The target was a DNA topoisomerase type IA zinc finger domain-containing protein from Bacilli, possibly a single domain of it.

Target sequence: MIGTCPKCQHHIVDKGEFLGCDNYPECKFTLPKKWSGKTIPKKNIQELLEKGTTSEIKGFKSKKGKNFNAKLKIVENRVTFDFDK

Starting minibinder sequence: QQQQQQEREEAEEEFQEYNRFYEEGKDFIERQVDKFARKNKNKKAAEEIFYSAMSFFFKQLNQWDFDDDEEWFEEILKKIQKKIKALEKQQQQQ

Predicted starting complex, target first:
């Protein structure tokens, strides 16, 4: 069990290539394990599921090879970068 | 400061495009699997098809090139549809 599903409050579980809700098919929430080529640490995934945002995560890399740091946040059940301090 | 802000804007654009493809592909898979589930009334088979199709889809997304576009994504959707059709036939034989 990874954490609580933000959509239905059931459990998010590891499905190998991605994270999914154990309340499927009633809840079809999924979450990629990688973003911009970086596997997101479990601690940050747990922060995201619990609080809707993470602390700053270092070491993201764009497809053009630029390094950057960012927080993640959930907006409308979708993950996005959060560059606000 | 200026260069760091420009890099952030570029990363956001990449992330928004990734999320768009993710959302559209997931919605496509969900519609196909839901249709199968209603027609066959077999939720376990539908769940297996969903996870297999999503795993295939994420493998394609992890290989996304910034220059790939709508044409690349349409080809991925065709491959996903073909995979789902094959999985559906396999389930009906069992």
């Amino acid at each position: 069990m990874i954490g609580t599903c933000p959509k239905c409050q059931h459990h998010i579980v590891d499905k190998g290539e991605f994270l999914g809700c154990d309340n499927y098919p009633e809840c079809k929430f999924t979450l990629p394990k990688k973003w911009s080529g970086k596997t997101i640490p479990k601690k940050n995934i747990q922060e995201l599921l619990e609080k809707g945002t993470t602390s700053e995560i270092k070491g993201f890399k764009s497809k053009k090879g630029k390094n950057f740091n960012a927080k993640l946040k959930i907006v409308e059940n979708r993950v996005t970068f959060d560059f606000d301090k | 400061q200026q260069q760091q802000q420009q890099e952030r804007e570029e990363a956001e654009e990449e992330f928004q495009e990734y999320n768009r493809f993710y959302e559209e592909g997931k919605d496509f898979i969900e519609r196909q699997v839901d249709k199968f589930a209603r027609k066959n009334k077999n939720k376990k088979a539908a769940e297996e098809i969903f996870y297999s199709a999503m795993s295939f889809f994420f493998k394609q997304l992890n290989q996304w090139d910034f220059d790939d576009d709508e044409e690349w994504f349409e080809e991925i959707l065709k491959k996903i549809q073909k995979k789902i059709k094959a999985l559906e036939k396999q389930q009906q034989q069992q």

All structures and changes in binding described here came from prediction, not measurement.

The first mutant changed Arg8 to Leu and Glu12 to Met, and was predicted to leave binding unchanged. Both positions lay in the binder's first helix, beside the target's Phe83. Leu8 rested against that ring as arginine had, and Met12 settled onto it where glutamate had only grazed it. The extra nonpolar contact brought no evident benefit, and the starting design remained the reference, the best design so far.

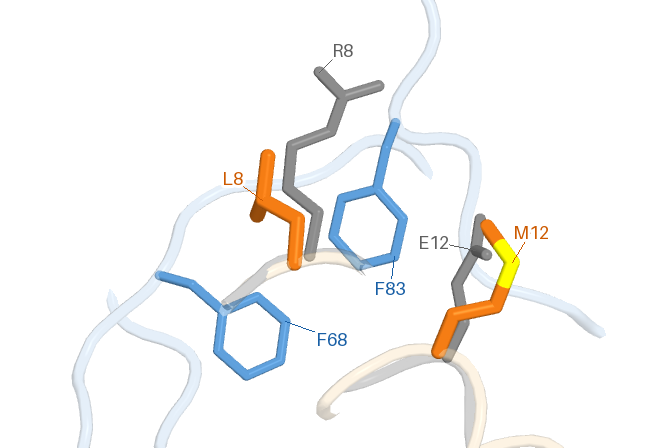
Arg8 to Leu and Glu12 to Met near target Phe68 and Phe83, with old side chains gray, new ones orange and target residues blue. Dashes in these pictures mark polar contacts in a single prediction; the description keeps to bonds found in a majority of the models.

With Phe15 to Gln and Tyr51 to Asp, predicted binding strength was higher than for the reference. In helix 1, Phe15 had lain against the target's Trp35, Val79, Thr80 and Phe81; glutamine kept only the aromatic partners. In helix 2, Asp51 gave up tyrosine's contact with target Phe18 but formed a salt bridge to Lys15. Binder Lys43 and Glu47 also gained bridges to target Glu26 and Lys15, respectively. Better charge pairing may explain the gain, although neither substitution was tested alone. This mutant became the reference.

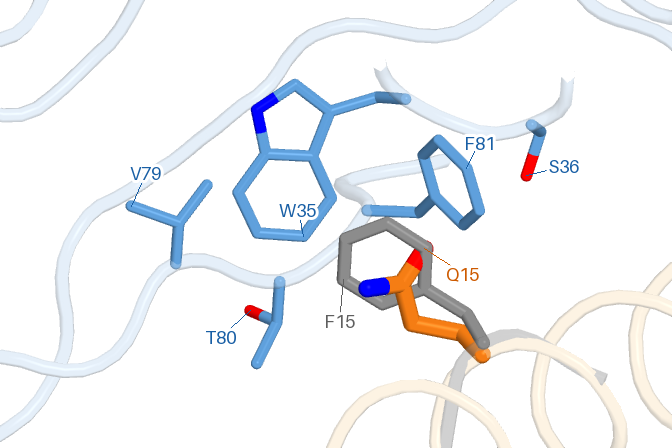
Phe15 to Gln, with target Trp35, Val79, Thr80 and Phe81.

Relative to this reference, a mutant combining Glu10 to Leu, Asp34 to Glu and Phe50 to Ile was predicted to bind worse. Leu10 could touch the target's Lys64 but could not replace glutamate's salt bridge, and Glu34 lost the bridge to target Lys28, which binder Glu30 took up. In helix 2, the smaller Ile50 reached target Tyr24 but no longer Thr30. The bridges from binder Lys43 and Glu47 also disappeared, and the mutant was discarded.

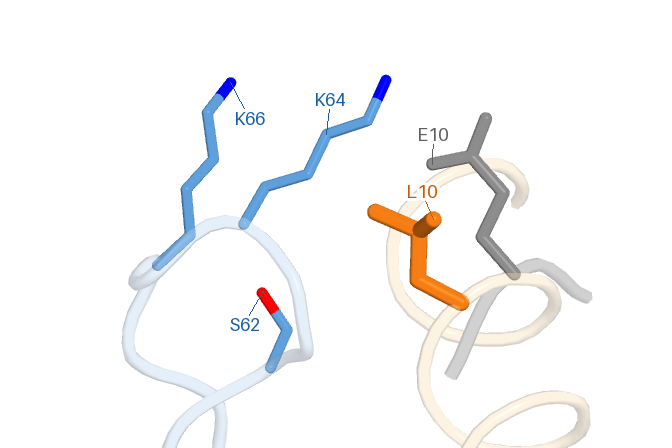
Glu10 to Leu, with target Ser62, Lys64 and Lys66.

The variant carrying Glu7 to Gln, Glu17 to Leu and Phe50 to Ile lost affinity in the prediction. Position 7 stayed at the fringe of the interface, while Leu17 forfeited a salt bridge to the target's Lys63. Ile50 again fell short of target Thr30, and binder Asp34, Lys43 and Glu47 lost their bridges. The recurring pattern suggested that the Phe50 ring helped seat helix 2, though other substitutions accompanied it both times. The reference stood.

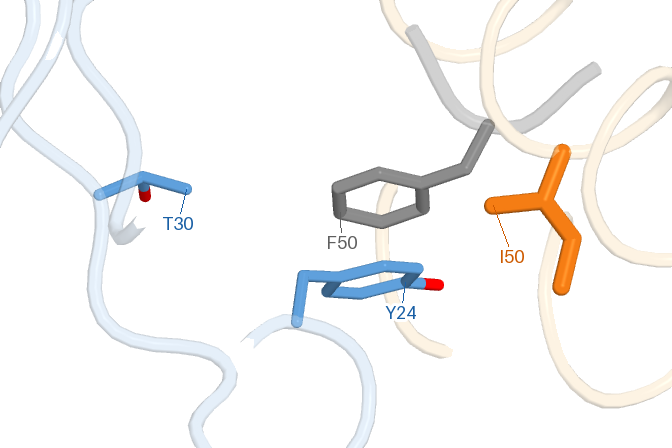
Phe50 to Ile, with target Tyr24 and Thr30.

For this binder, Ser55 to Arg, Trp64 to Gly and Phe66 to Tyr were together predicted to be neutral. Ser55 in helix 2 had touched only the target's Glu17, whereas arginine stretched across Lys15, Glu17 and Phe18 and hydrogen-bonded to the Lys15 backbone. In the loop after that helix, Gly64 lost contact with target Lys63, and Tyr66 merely brushed it. Gains and losses may have cancelled, and nothing was carried forward.

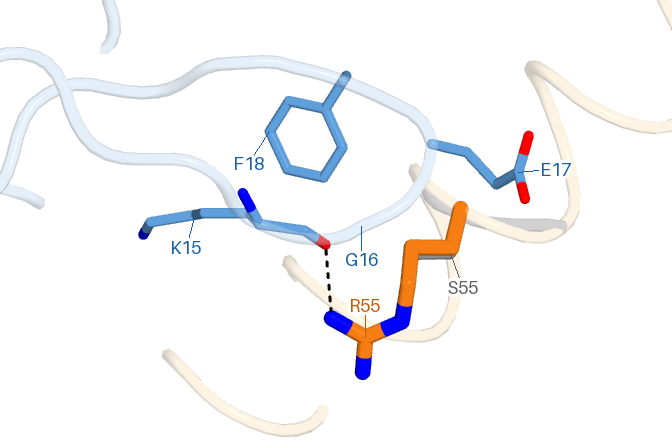
Ser55 to Arg, with target Lys15, Gly16, Glu17 and Phe18.

Trp64 to Asp with Phe66 to Tyr produced computed binding equivalent to that of the reference. Asp64 made no lasting contact with the target, but Tyr66 stayed against its Lys63, and binder Asp68 joined it there. The loop apparently had other ways to meet this lysine, making the tryptophan dispensable. The reference was kept.

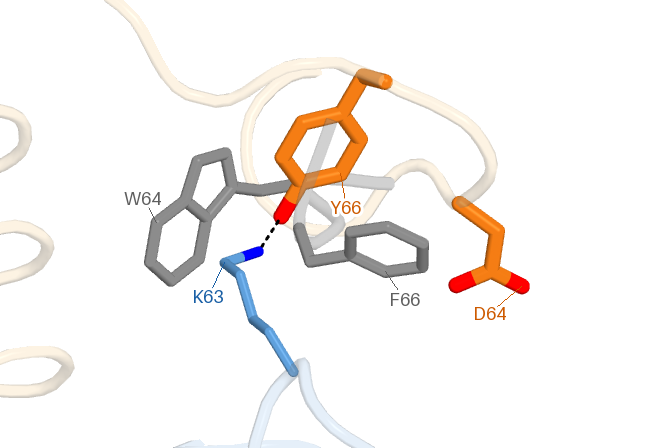
Trp64 to Asp and Phe66 to Tyr near target Lys63, with the old binder laid onto the new pose.

Changing Glu30 to Lys, Lys43 to Asn and Glu47 to Lys was predicted to weaken binding greatly. Lys30 put a positive charge against the target's Lys28, and Asn43 lost the salt bridge to target Glu26. Lys47 found a hydrogen bond to the backbone of target Asp22, but sat close to Lys15, which glutamate had attracted. Repulsion between lysines, added to the lost bridges, was the likely cause, and the mutant was dropped.

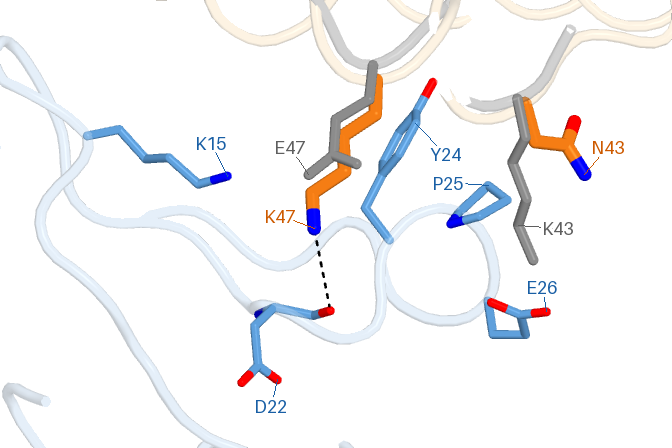
Glu47 to Lys and Lys43 to Asn, with target Lys15, Asp22, Tyr24, Pro25 and Glu26.

With Glu10 to Phe, Gln15 to Asn and Phe66 to Met, modelled binding strength seemed level with the reference. Phe10 traded its position's salt bridge for contact with the target's Ser62 and Lys64. The shorter Asn15 left target Trp35 but hydrogen-bonded to Thr80 and the Phe81 backbone, suggesting that either amide could suit this strand. Met66 lay against target Lys63 as phenylalanine had. These substitutions were not retained.

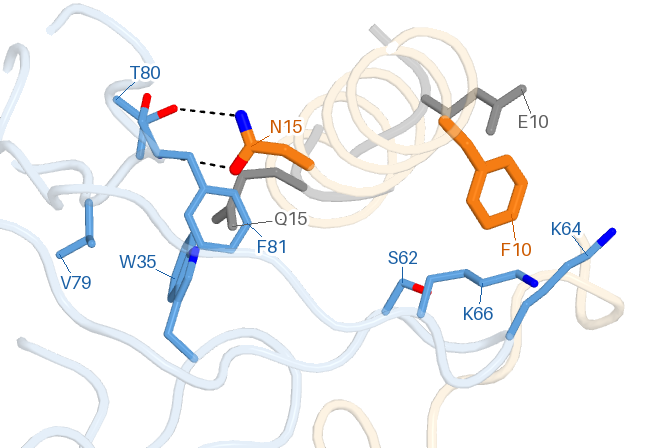
Gln15 to Asn and Glu10 to Phe, with target Trp35, Ser62, Lys64, Thr80 and Phe81.

Relative to the reference, the combination of Ala11 to Leu, Glu47 to Ile and Ser55 to Arg probably bound better, according to the prediction. Leu11 kept alanine's contacts with the target's Phe68 and Phe83 and extended to Ser62. Ile47 surrendered the bridge to target Lys15 but added Pro25 to its contact with Tyr24, a surface suited to a nonpolar side chain. Arg55 again spanned target Lys15, Glu17 and Phe18. Since it had earlier appeared in a neutral mutant, it could not be credited alone. All three substitutions entered the new reference.

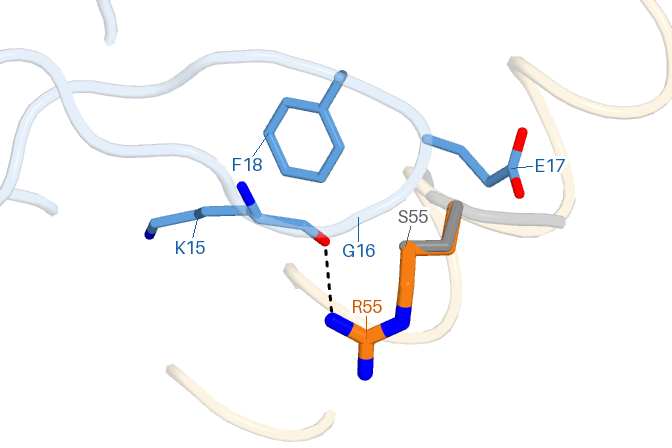
Ser55 to Arg, with target Lys15, Gly16, Glu17 and Phe18.

The variant with Asn19 to Ser, Val33 to Ser and Ile47 to Gln lost predicted affinity. In helix 1, Ser19 lacked asparagine's hydrogen bond to the backbone of target Val79, probably being too short. Ser33 gained a hydrogen bond to target Tyr24, which valine had scarcely reached, while Gln47 kept Tyr24 but released Pro25. The new bond apparently did not repay the losses, and the reference stood.

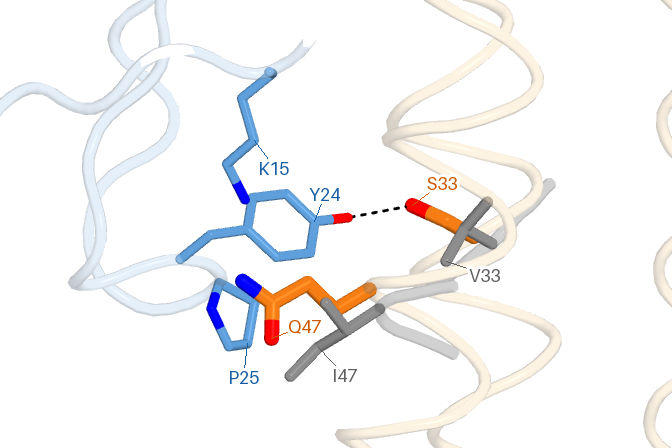
Ile47 to Gln and Val33 to Ser, with target Lys15, Tyr24 and Pro25.

Lys59 to Arg with Phe66 to Tyr was binding-neutral in the model. Arg59 in helix 2 added a salt bridge to the target's Glu17, which lysine had simply leaned on, and Tyr66 touched target Lys64 as well as Lys63. Exposed charge pairs compete with water, which may be why the additions counted for little. Neither was kept.

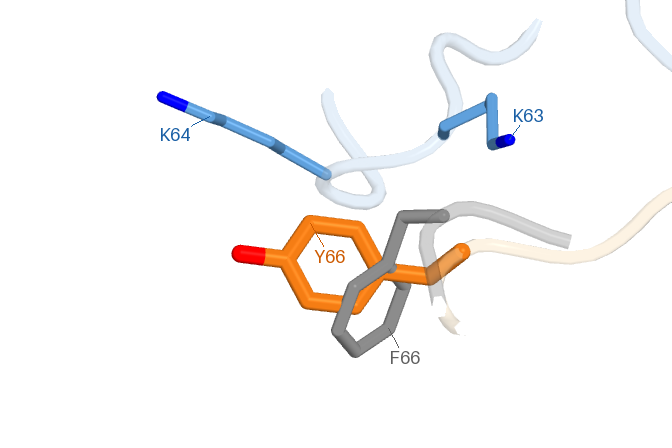
Phe66 to Tyr, with target Lys63 and Lys64.

Asn19 to Ile, Glu23 to Asp and Met54 to Gln, compared with the reference, produced looser predicted binding. Ile19 met the target's Trp35 and Phe81, but its side chain could not hydrogen-bond to the Val79 backbone. The shorter Asp23 lost the salt bridge to target Arg78, and Gln54 set a polar group against target Phe18 in place of methionine. Both mutants lacking Asn19 had thus fared worse, hinting that its bond mattered. This one was also set aside.

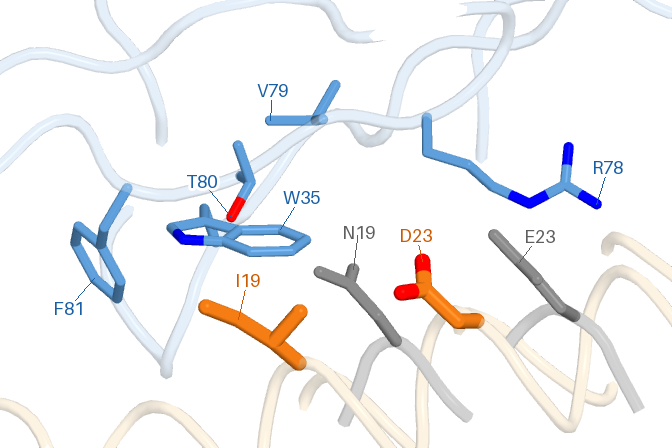
Asn19 to Ile and Glu23 to Asp, with target Trp35, Arg78, Val79 and Phe81.

Together, Glu14 to Gln, Phe58 to Tyr and Asn62 to Thr were expected to weaken binding. Gln14 kept the hydrogen bond to the backbone of target Lys63 but lost Ser62, and removed a negative charge from a lysine-rich loop. In helix 2, Tyr58 preserved phenylalanine's contacts and added a hydrogen bond to target Thr30, while Thr62 still touched Lys34. Binder Trp64 and Asp65 let go of target Lys63. The contacts did not single out a cause, and the reference was unchanged.

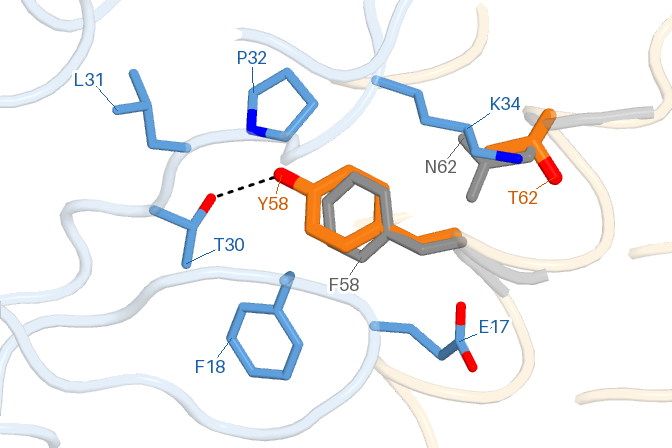
Phe58 to Tyr and Asn62 to Thr, with target Glu17, Phe18, Thr30, Pro32 and Lys34.

For the mutant with Leu11 to Glu, Lys26 to Phe and Phe58 to Met, predicted binding strength was about level with the reference. Glu11 retained only the target's Phe68, although binder Gln15 and Gln16 took up contact with target Phe83. Phe26 rested on target Thr30 and Arg78 but lacked lysine's hydrogen bonds to Thr30 and the Lys28 backbone. Met58 kept target Glu17 and Pro32 but not Phe18. Repacking may have offset these losses, and the mutant was not adopted.

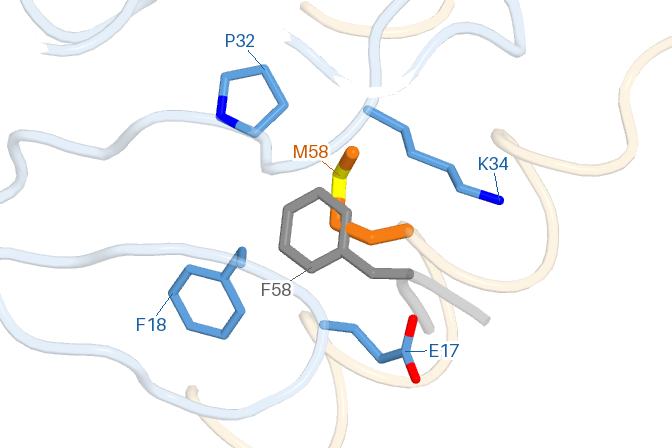
Phe58 to Met, with target Glu17, Phe18, Pro32 and Lys34.

Relative to the reference, Phe58 to Met with Trp64 to Leu and Glu75 to Asp was predicted to bind better. Met58 again lost the target's Phe18, Leu64 left target Lys63, and position 75 in helix 3 had no stable target contact before or after. The gains lay elsewhere: binder Gln15 hydrogen-bonded to the backbone of target Val79 and Phe81, and binder Tyr22 to that of Leu31. Helix 1 may have seated more closely, but the substituted residues' own contacts did not explain the improvement. This mutant became the reference.

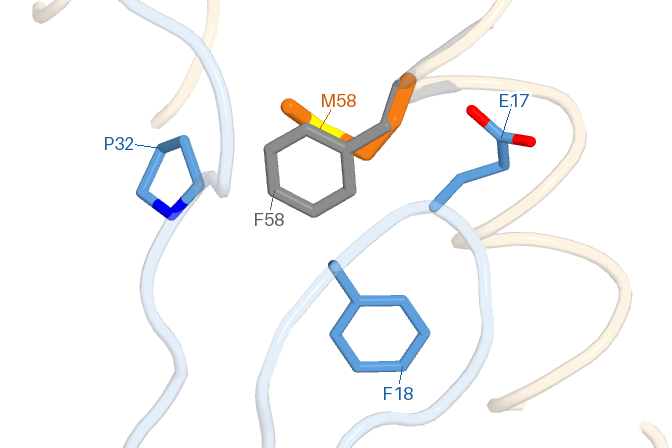
Phe58 to Met, with target Glu17, Phe18 and Pro32.

The variant with Glu23 to Ser, Ala37 to Leu and Ile47 to Gln kept its predicted affinity. Ser23 lost the salt bridge to the target's Arg78, and Gln47 again released target Pro25. However, Leu37 in helix 1 reached that proline, which alanine had not, and may have compensated. The reference was retained.

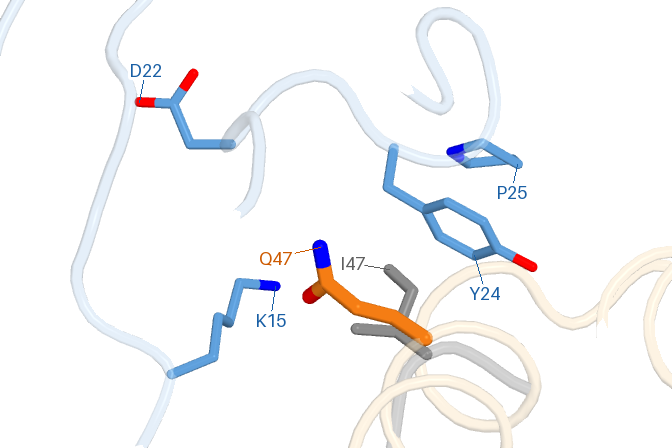
Ile47 to Gln, with target Lys15, Asp22, Tyr24 and Pro25.

The best design overall therefore carried Ala11 to Leu, Phe15 to Gln, Glu47 to Ile, Tyr51 to Asp, Ser55 to Arg, Phe58 to Met, Trp64 to Leu and Glu75 to Asp. It was predicted to bind far better than the starting design, with a confidently modelled interface.

Final sequence: QQQQQQEREELEEEQQEYNRFYEEGKDFIERQVDKFARKNKNKKAAIEIFDSAMRFFMKQLNQLDFDDDEEWFEDILKKIQKKIKALEKQQQQQ

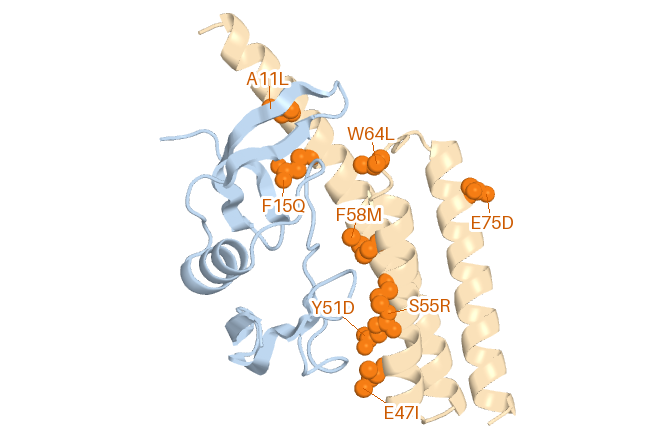
The final complex, with the target pale blue, the binder pale orange and side chains that differ from the start as orange spheres.

Against this target, the predictions favored a first helix rich in hydrogen-bonding side chains: an amide at position 15 and Asn19 along the target's Val79 to Phe81 strand, Glu14 at its Lys63 backbone, and Tyr22 at its Thr30. Nonpolar contact came from binder Leu11 on target Phe68 and Phe83, Tyr18 on Trp35, Ile47 on Tyr24 and Pro25, Phe50 and Met54 on Phe18, and Met58 on Pro32. In helix 2, the favored design also set Asp51 against target Lys15, Lys43 against Glu26 and the long Arg55 across Glu17 and Phe18. Binder positions 11, 23, 26, 64 and 66 tolerated some change.

The predictions disfavored mutants that placed lysines beside the target's Lys15 and Lys28, shrank binder Phe50 or removed Asn19's backbone hydrogen bond. Because substitutions always came in groups, each of these preferences remained an inference.